Mutating a minibinder against a BolA family regulator

Our target is a bacterial BolA family transcriptional regulator, possibly just one domain of it. The binder is an 83-residue minibinder. Every structure and outcome here is a computed prediction of how binding changes; nothing has been measured.

Target sequence: MENAQLLQSLEAVAGELAVEIRQEDLEGSSGGLYRLHGHACILVDRNLSVSERVDLMARSLARLPLDGVFMPPTVRQLLENRATPPPEASDAERP
Starting binder: SNVSITFDPNKKEWILDIDGKKITIKADLSEEGAKKIATILKNASKRGSVRIEGYTFKIIDGILFLFDENGEVLEAAELKDLQ

Backbone model:
Amino acid sequence: MENAQLLQSLEAVAGELAVEIRQEDLEGSSGGLYRLHGHACILVDRNLSVSERVDLMARSLARLPLDGVFMPPTVRQLLENRATPPPEASDAERP
Amino acid sequence: SNVSITFDPNKKEWILDIDGKKITIKADLSEEGAKKIATILKNASKRGSVRIEGYTFKIIDGILFLFDENGEVLEAAELKDLQ
Repeated sequence: MENAQLLQSLEAVAGELAVEIRQEDLEGSSGGLYRLHGHACILVDRNLSVSERVDLMARSLARLPLDGVFMPPTVRQLLENRATPPPEASDAERP
Repeated sequence: SNVSITFDPNKKEWILDIDGKKITIKADLSEEGAKKIATILKNASKRGSVRIEGYTFKIIDGILFLFDENGEVLEAAELKDLQ
């Protein structure tokens, strides 16, 4: 799935979750998920590339409950992979 | 001055009381850092940006945004509650 199609699907997922998307010139910042008065929103820097927007949207939406949300299987896999980041360093990575 | 700060250890957040209006910031700030932010917010225009103790604070359309060192938003608060 192309990045532009991924972005469109992620925006549709945001709509299913009642998440507002806000684009602003952030002058060096990227954005992310925030809440005001209990309402979830995603802030997106206007200067992000399509791939950067996909990454930001996926990281943000992965932090929300996705049960029962309709989405293409590829998009669900992308979000589920981000919702369960790799485990904290394994016991083998301890000092 | 009409600025006071309090740390809530249960929620791990700073409560800034600016001229009787409260703003809540969940950031790992020193007391001195929290006082600087409270002072800046008391004098803030509609738009501004400042970096304090590794955090970046930006005011956009009456909303204070807090960003980490990677430029990702951590919290937001509406400034209209200050006026």

The site on the target runs along one strand from Arg22 to Glu24, through a loop at Leu26 to Gly31, and into a second strand from Gly32 to Leu36. His37 and Leu43 lie nearby, and a helix adds Asp55, Leu56 and Arg59. So it mixes greasy side chains, charges and exposed backbone. The binder meets it mainly with its strands five, six and seven and the loops between them. Each mutant is compared with the baseline, the best design so far, which is at first the starting binder.

1. D61N, F67Y and A76K in the binder: likely a much poorer binder than the baseline. In the baseline, loop residue Asp61 forms a salt bridge with the target's Arg22, despite sitting near like-charged Glu24. On strand six, Phe67 packs against Leu26, Ser29 and Leu43; on strand seven, Ala76 touches Tyr34 and Leu36. The model finds no trustworthy pose for the mutant, so its new contacts can't be read. Losing the charge that pairs with Arg22 may contribute. The baseline stays.

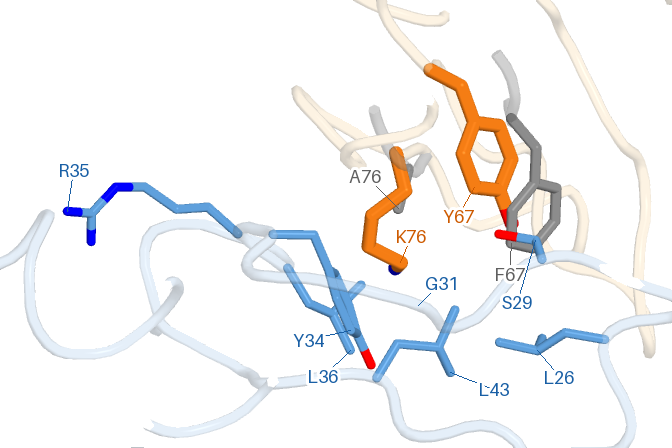
Close-up of F67Y and A76K, old side chains gray and new ones orange, with target residues including Leu26, Tyr34 and Leu43 in blue. In every panel, a dashed line is a polar contact in that particular model; some don't hold up in repeat predictions, and the text doesn't count them.

2. For D28K, G48P and I63T, predicted binding to the target is lower. Positions 28 and 48 make no steady target contact before or after. On strand six, Ile63 packs on the target's Leu36, while Thr63 hydrogen-bonds to Arg22 instead. Nearby, the backbone of Ile60 also gains a hydrogen bond to Arg22, and Phe65 now packs on it. Perhaps the polar gains don't repay the lost greasy contact. The baseline is unchanged.

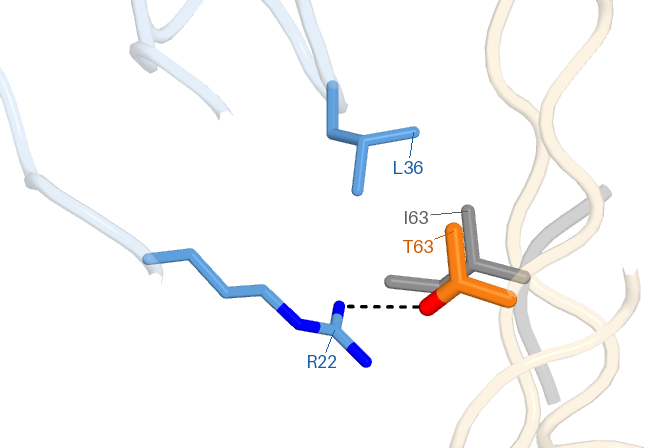
Close-up of I63T with the target's Arg22 and Leu36.

3. Bottom line on I60N, V73I and A76L: much poorer binding, by prediction. Ile60, on strand five, packs on the target's Glu24. Loop residue Val73 pairs backbone to backbone with Gly31 and packs along Gly31 to Tyr34, next to Ala76 on Tyr34 and Leu36. The mutant has no dependable modelled pose. Extra bulk at 73 and 76 may crowd the site, but the three mutations can't be separated. We keep the baseline.

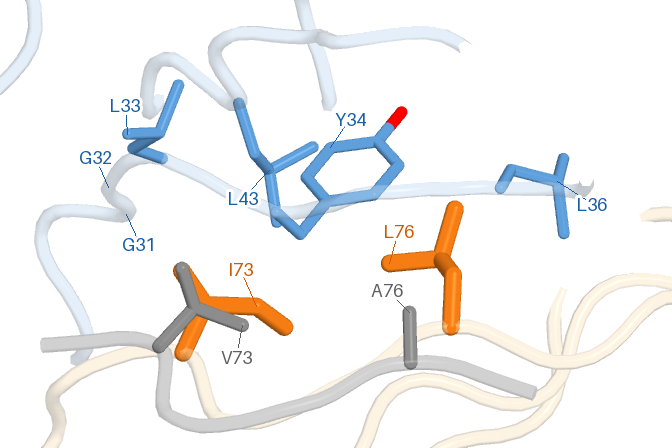
Close-up of V73I and A76L with target residues including Gly31, Tyr34 and Leu36.

4. Let's talk about F65L, A76P and A77S. Together they are predicted to hurt binding to the target badly. Phe65, on strand six, packs on the target's Tyr34 and Leu43; Ala76 covers Tyr34 and Leu36, and Ala77 just grazes Leu36. Again the model can't place the mutant with confidence. Proline has no backbone NH to offer within a strand, so A76P is a plausible culprit, though not a proven one. The baseline holds.

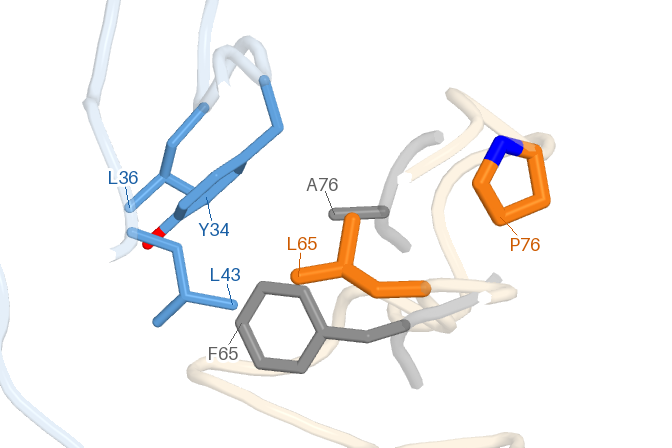
Close-up of F65L and A76P with the target's Tyr34, Leu36 and Leu43.

5. I60V, F67V and V73G seem to diminish predicted affinity strongly. All three baseline residues pack on the target: Ile60 on Glu24, Phe67 on Leu26, Ser29 and Leu43, and Val73 on the stretch from Gly31 to Tyr34. Each replacement is smaller, and glycine has no side chain at all, so lost contact area is a reasonable guess. With no reliable pose, it remains a guess. This mutant is dropped.

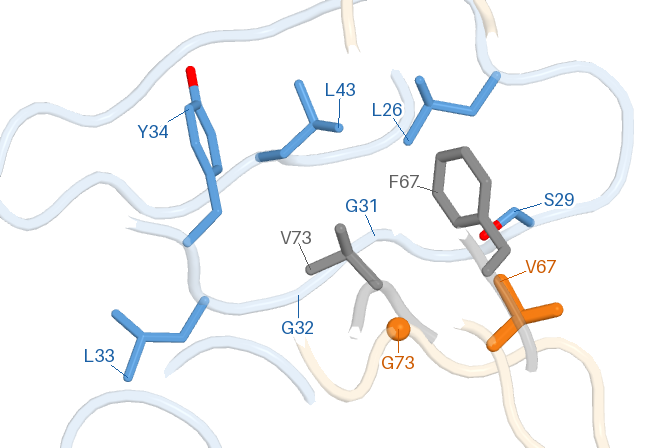
Close-up of V73G and F67V with target residues including Leu26, Gly31, Tyr34 and Leu43.

6. G71A and E72K in the binder: likely a far poorer binder than the baseline. This time there is a pose to read. Gly71, in the loop, pairs its backbone with the target's Ser30 and Gly31; Ala71 loses that and rests on Ser29. Glu72 has a salt bridge with Arg59, but Lys72 finds no steady partner, as expected for two positive charges. Phe67 also loses Leu26, and Val73 its backbone bond to Gly31. The baseline remains.

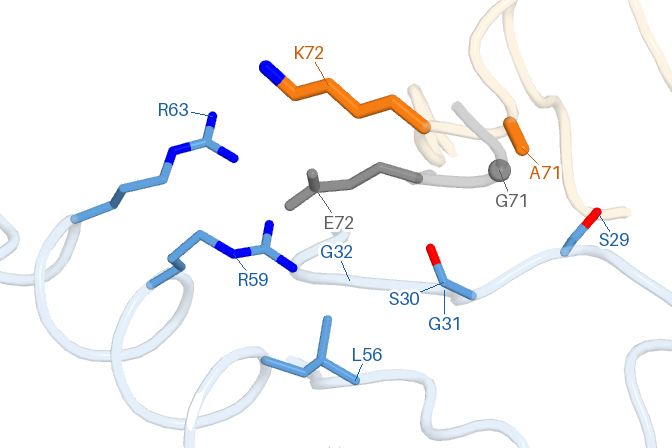
Close-up of G71A and E72K with target residues including Ser29, Ser30, Gly31 and Arg59.

7. For R47H, F67S and A77L, predicted binding is much lower. Arg47, on strand four, only grazes the target's Asp25, and Ala77 only grazes Leu36. Phe67 has the larger role, packed on Leu26, Ser29 and Leu43. Serine is small and polar, so it probably can't fill that place. The mutant's pose is too uncertain to confirm this, and the baseline carries on.

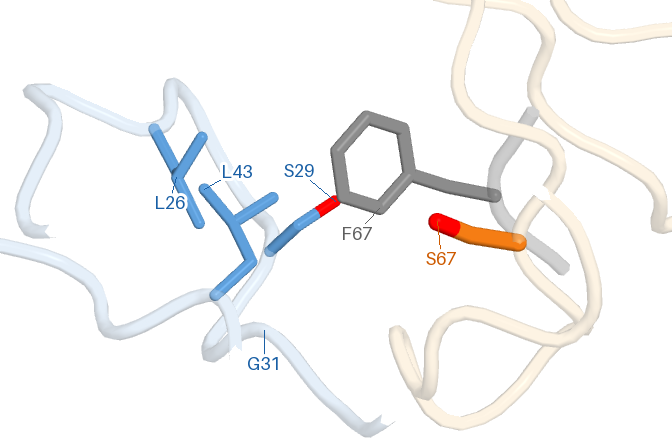
Close-up of F67S with the target's Leu26, Ser29, Gly31 and Leu43.

8. Bottom line on G71M and A76E: much poorer predicted binding. Met71 packs on the target's Gly28 and Ser29 and keeps its backbone bond to Ser30, but not the one to Gly31. Glu76 stays on Tyr34, leaves Leu36, and hydrogen-bonds to the backbone of Arg35. Elsewhere, Phe67 loses Leu26 and Asp61 moves away from Glu24. A bulky side chain at 71 may disturb the close backbone pairing. No change to the baseline.

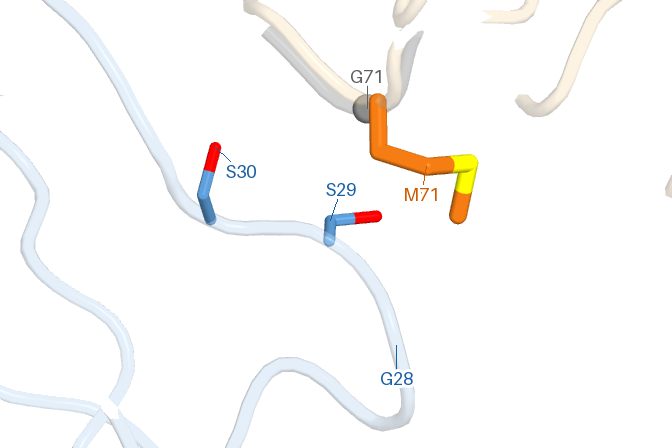
Close-up of G71M with the target's Gly28, Ser29 and Ser30.

9. Let's talk about N70P and A76L. The pair is predicted to hurt binding to the target a great deal. Position 70, in the loop, lightly touches Ser30 with either residue. Leu76 keeps Tyr34 but loses Leu36, even though it is larger than alanine, while Glu78 gains packing on His37. These contacts don't account for so large a drop. The baseline stands.

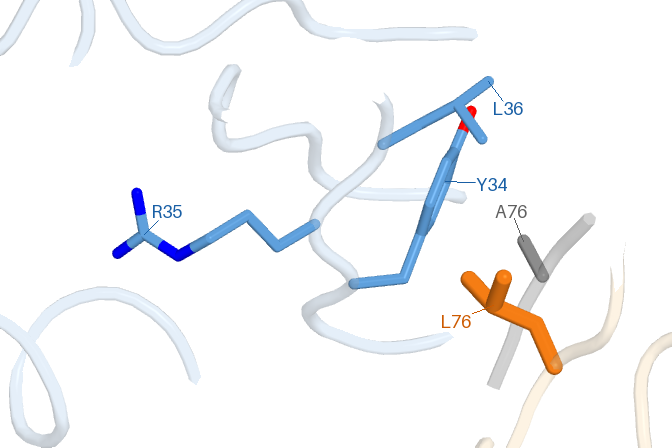
Close-up of A76L with the target's Tyr34, Arg35 and Leu36.

10. F67Y, E72D and E78Q seem to diminish predicted affinity severely. In the baseline, Phe67 packs on the target's Leu26, Ser29 and Leu43, Glu72 bridges to Arg59, and Glu78, on strand seven, packs on Leu36 and hydrogen-bonds to His37. No pose is credible for the mutant. Aspartate keeps the charge at 72 but is shorter, so it may not reach Arg59 as well. We stay with the baseline.

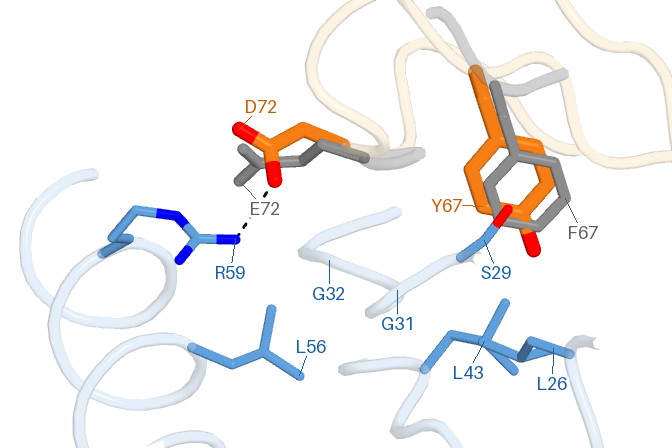
Close-up of F67Y and E72D with target residues including Leu26, Leu43, Leu56 and Arg59.

11. K58M, I60H and N70T in the binder: likely a poorer binder than the baseline. On strand five, the side chain of Lys58 hydrogen-bonds to the backbone of the target's Leu26 and Glu27; Met58 can only pack on Leu26. His60 still packs on Glu24 and adds a hydrogen bond to the backbone of Asp25. Thr70 loses the light touch on Ser30, and Ser49 gains a hydrogen bond to Glu27. The loss at 58 may outweigh the gains. The baseline is kept.

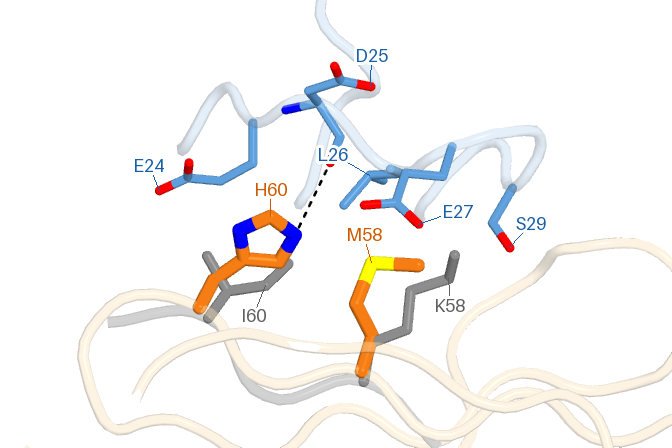
Close-up of I60H and K58M with target residues including Glu24, Asp25, Leu26 and Glu27.

12. For A76T and E78L, predicted binding to the target is lower. Thr76 keeps Tyr34 but loses Leu36. Leu78 packs on both Leu36 and His37, yet gives up Glu78's hydrogen bond to His37. Lys58 also picks up packing on Leu26. The likeliest reading is that the polar link to His37 matters, though A76T may share the blame. The baseline stays put.

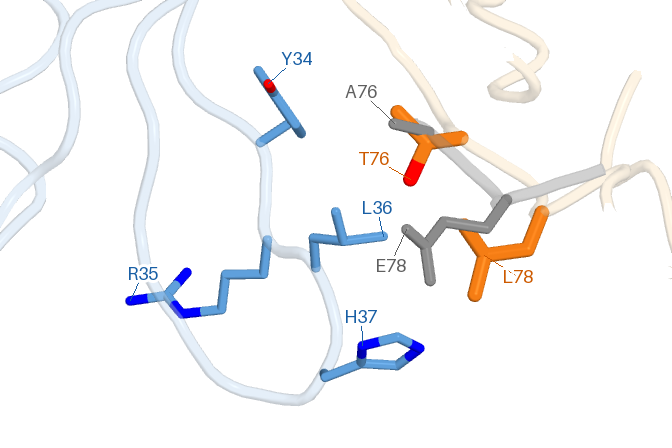
Close-up of A76T and E78L with the target's Tyr34, Arg35, Leu36 and His37.

13. Bottom line on E72F, E75Q and A77S: improved predicted binding. Phe72 gives up the salt bridge with Arg59 but packs on Arg59, Ser30 and Leu56. Position 75 has no steady contact before or after, and 77 grazes Leu36 either way. Lys58 now packs on Leu26, and Glu78 on His37. The broad aromatic ring probably covers more of the target than glutamate did. All three mutations are carried into the new baseline.

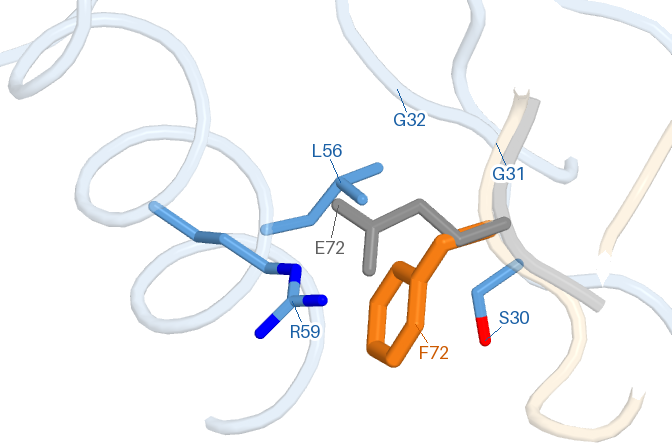
Close-up of E72F with target residues including Ser30, Leu56 and Arg59.

14. Let's talk about F72E, V73L and S77A. As a set they are predicted to hurt binding to the target. Glu72 regains the salt bridge with Arg59 but loses the packing on Ser30 and Leu56. Leu73 keeps Val73's contacts with Gly31, Gly32 and Leu43 and adds Tyr34. Gly71 loses its backbone bond to Gly31, and position 77 hardly changes. Losing the aromatic ring is the likeliest cost. The baseline keeps Phe72, Val73 and Ser77.

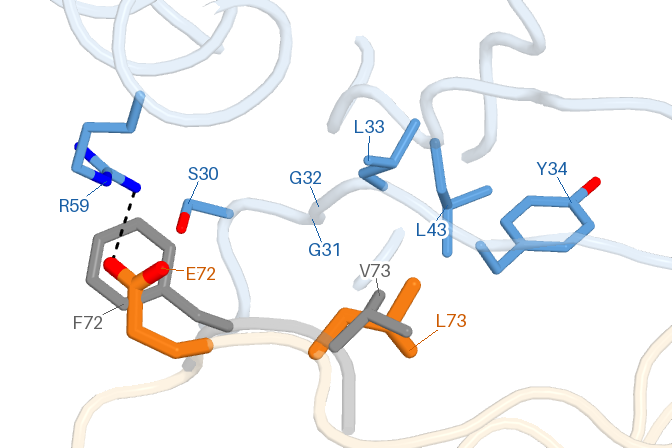
Close-up of V73L and F72E with target residues including Ser30, Gly31, Tyr34 and Arg59.

15. F65Y and A76E seem to diminish predicted affinity sharply. Phe65 packs on the target's Tyr34 and Leu43, and in this baseline Ala76 packs on Tyr34 alone. The mutant yields no pose worth trusting. Both mutations add polarity where the baseline has nonpolar side chains, which may be the problem, but neither can be blamed alone. The baseline is retained.

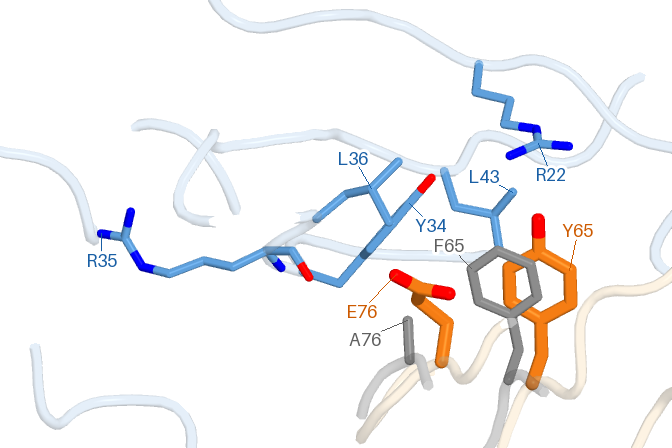
Close-up of F65Y and A76E with target residues including Tyr34, Arg35 and Leu43.

16. V73L and E78D in the binder: likely a better binder than the baseline. Leu73 keeps the backbone pairing with Gly31 and packs on Gly32 and Tyr34, where Val73 packed on Gly31, Gly32 and Leu43. Asp78 keeps everything Glu78 had: packing on Leu36 and His37, and the hydrogen bond to His37. The contacts don't clearly explain the gain. Both mutations join the baseline.

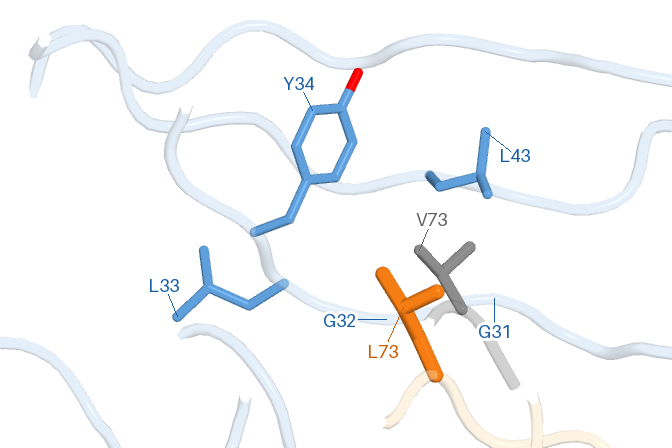
Close-up of V73L with target residues including Gly31, Gly32, Tyr34 and Leu43.

17. For F65K and D81M, predicted binding is far lower. Lys65 still packs on the target's Tyr34 and Leu43, but brings a positive charge to a greasy spot. Met81, in a loop, loses Asp81's hydrogen bond to His37. Further off, Ile60 loses Glu24, and Asp61 loses its salt bridge with Arg22. Either mutation could be responsible, and the baseline is not replaced.

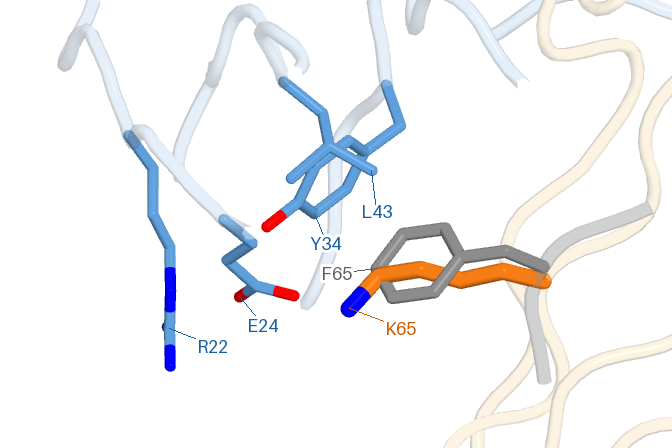
Close-up of F65K with the target's Arg22, Glu24, Tyr34 and Leu43.

That leaves the baseline from mutant 16 as the overall best, predicted to bind far better than the starting binder. It carries E72F, V73L, E75Q, A77S and E78D.

Final binder: SNVSITFDPNKKEWILDIDGKKITIKADLSEEGAKKIATILKNASKRGSVRIEGYTFKIIDGILFLFDENGFLLQASDLKDLQ

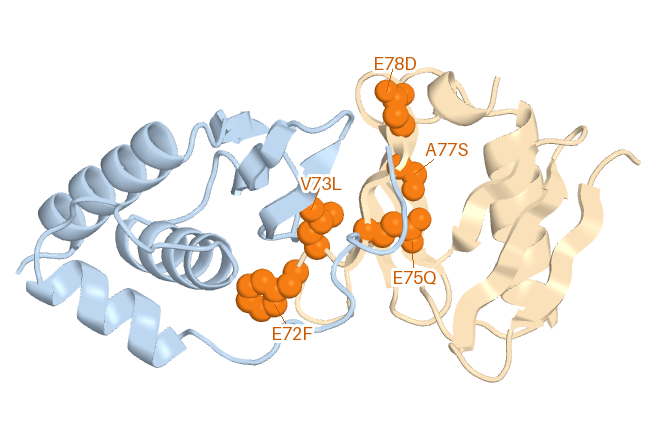
The whole final complex, target pale blue and binder pale orange, with side chains that differ from the start as orange spheres.

So what does this target want from a binder? Mutations always came in groups, so these are leanings in the predictions, not isolated effects. They favor phenylalanine at 65 and 67, against Tyr34, Leu43 and Leu26; every mutant that replaced either one fell far behind. They favor isoleucine at 60 and 63, and a small alanine at 76, where larger, charged or proline replacements all sat in losing mutants. Glycine at 71 suits the backbone pairing with Ser30 and Gly31. At 72, an aromatic ring over Leu56 and Arg59 looks better than an acid, and lysine looks like a poor choice beside Arg59. Leucine at 73 is less settled: it appears in one losing mutant and one winning one. For polar contacts, the predictions favor lysine at 58 for the Leu26 backbone, aspartate at 61 for Arg22, and acids at 78 and 81 for His37. What to avoid, then, is shrinking or adding polarity to the greasy core, bulk at 71, and giving up those polar partners.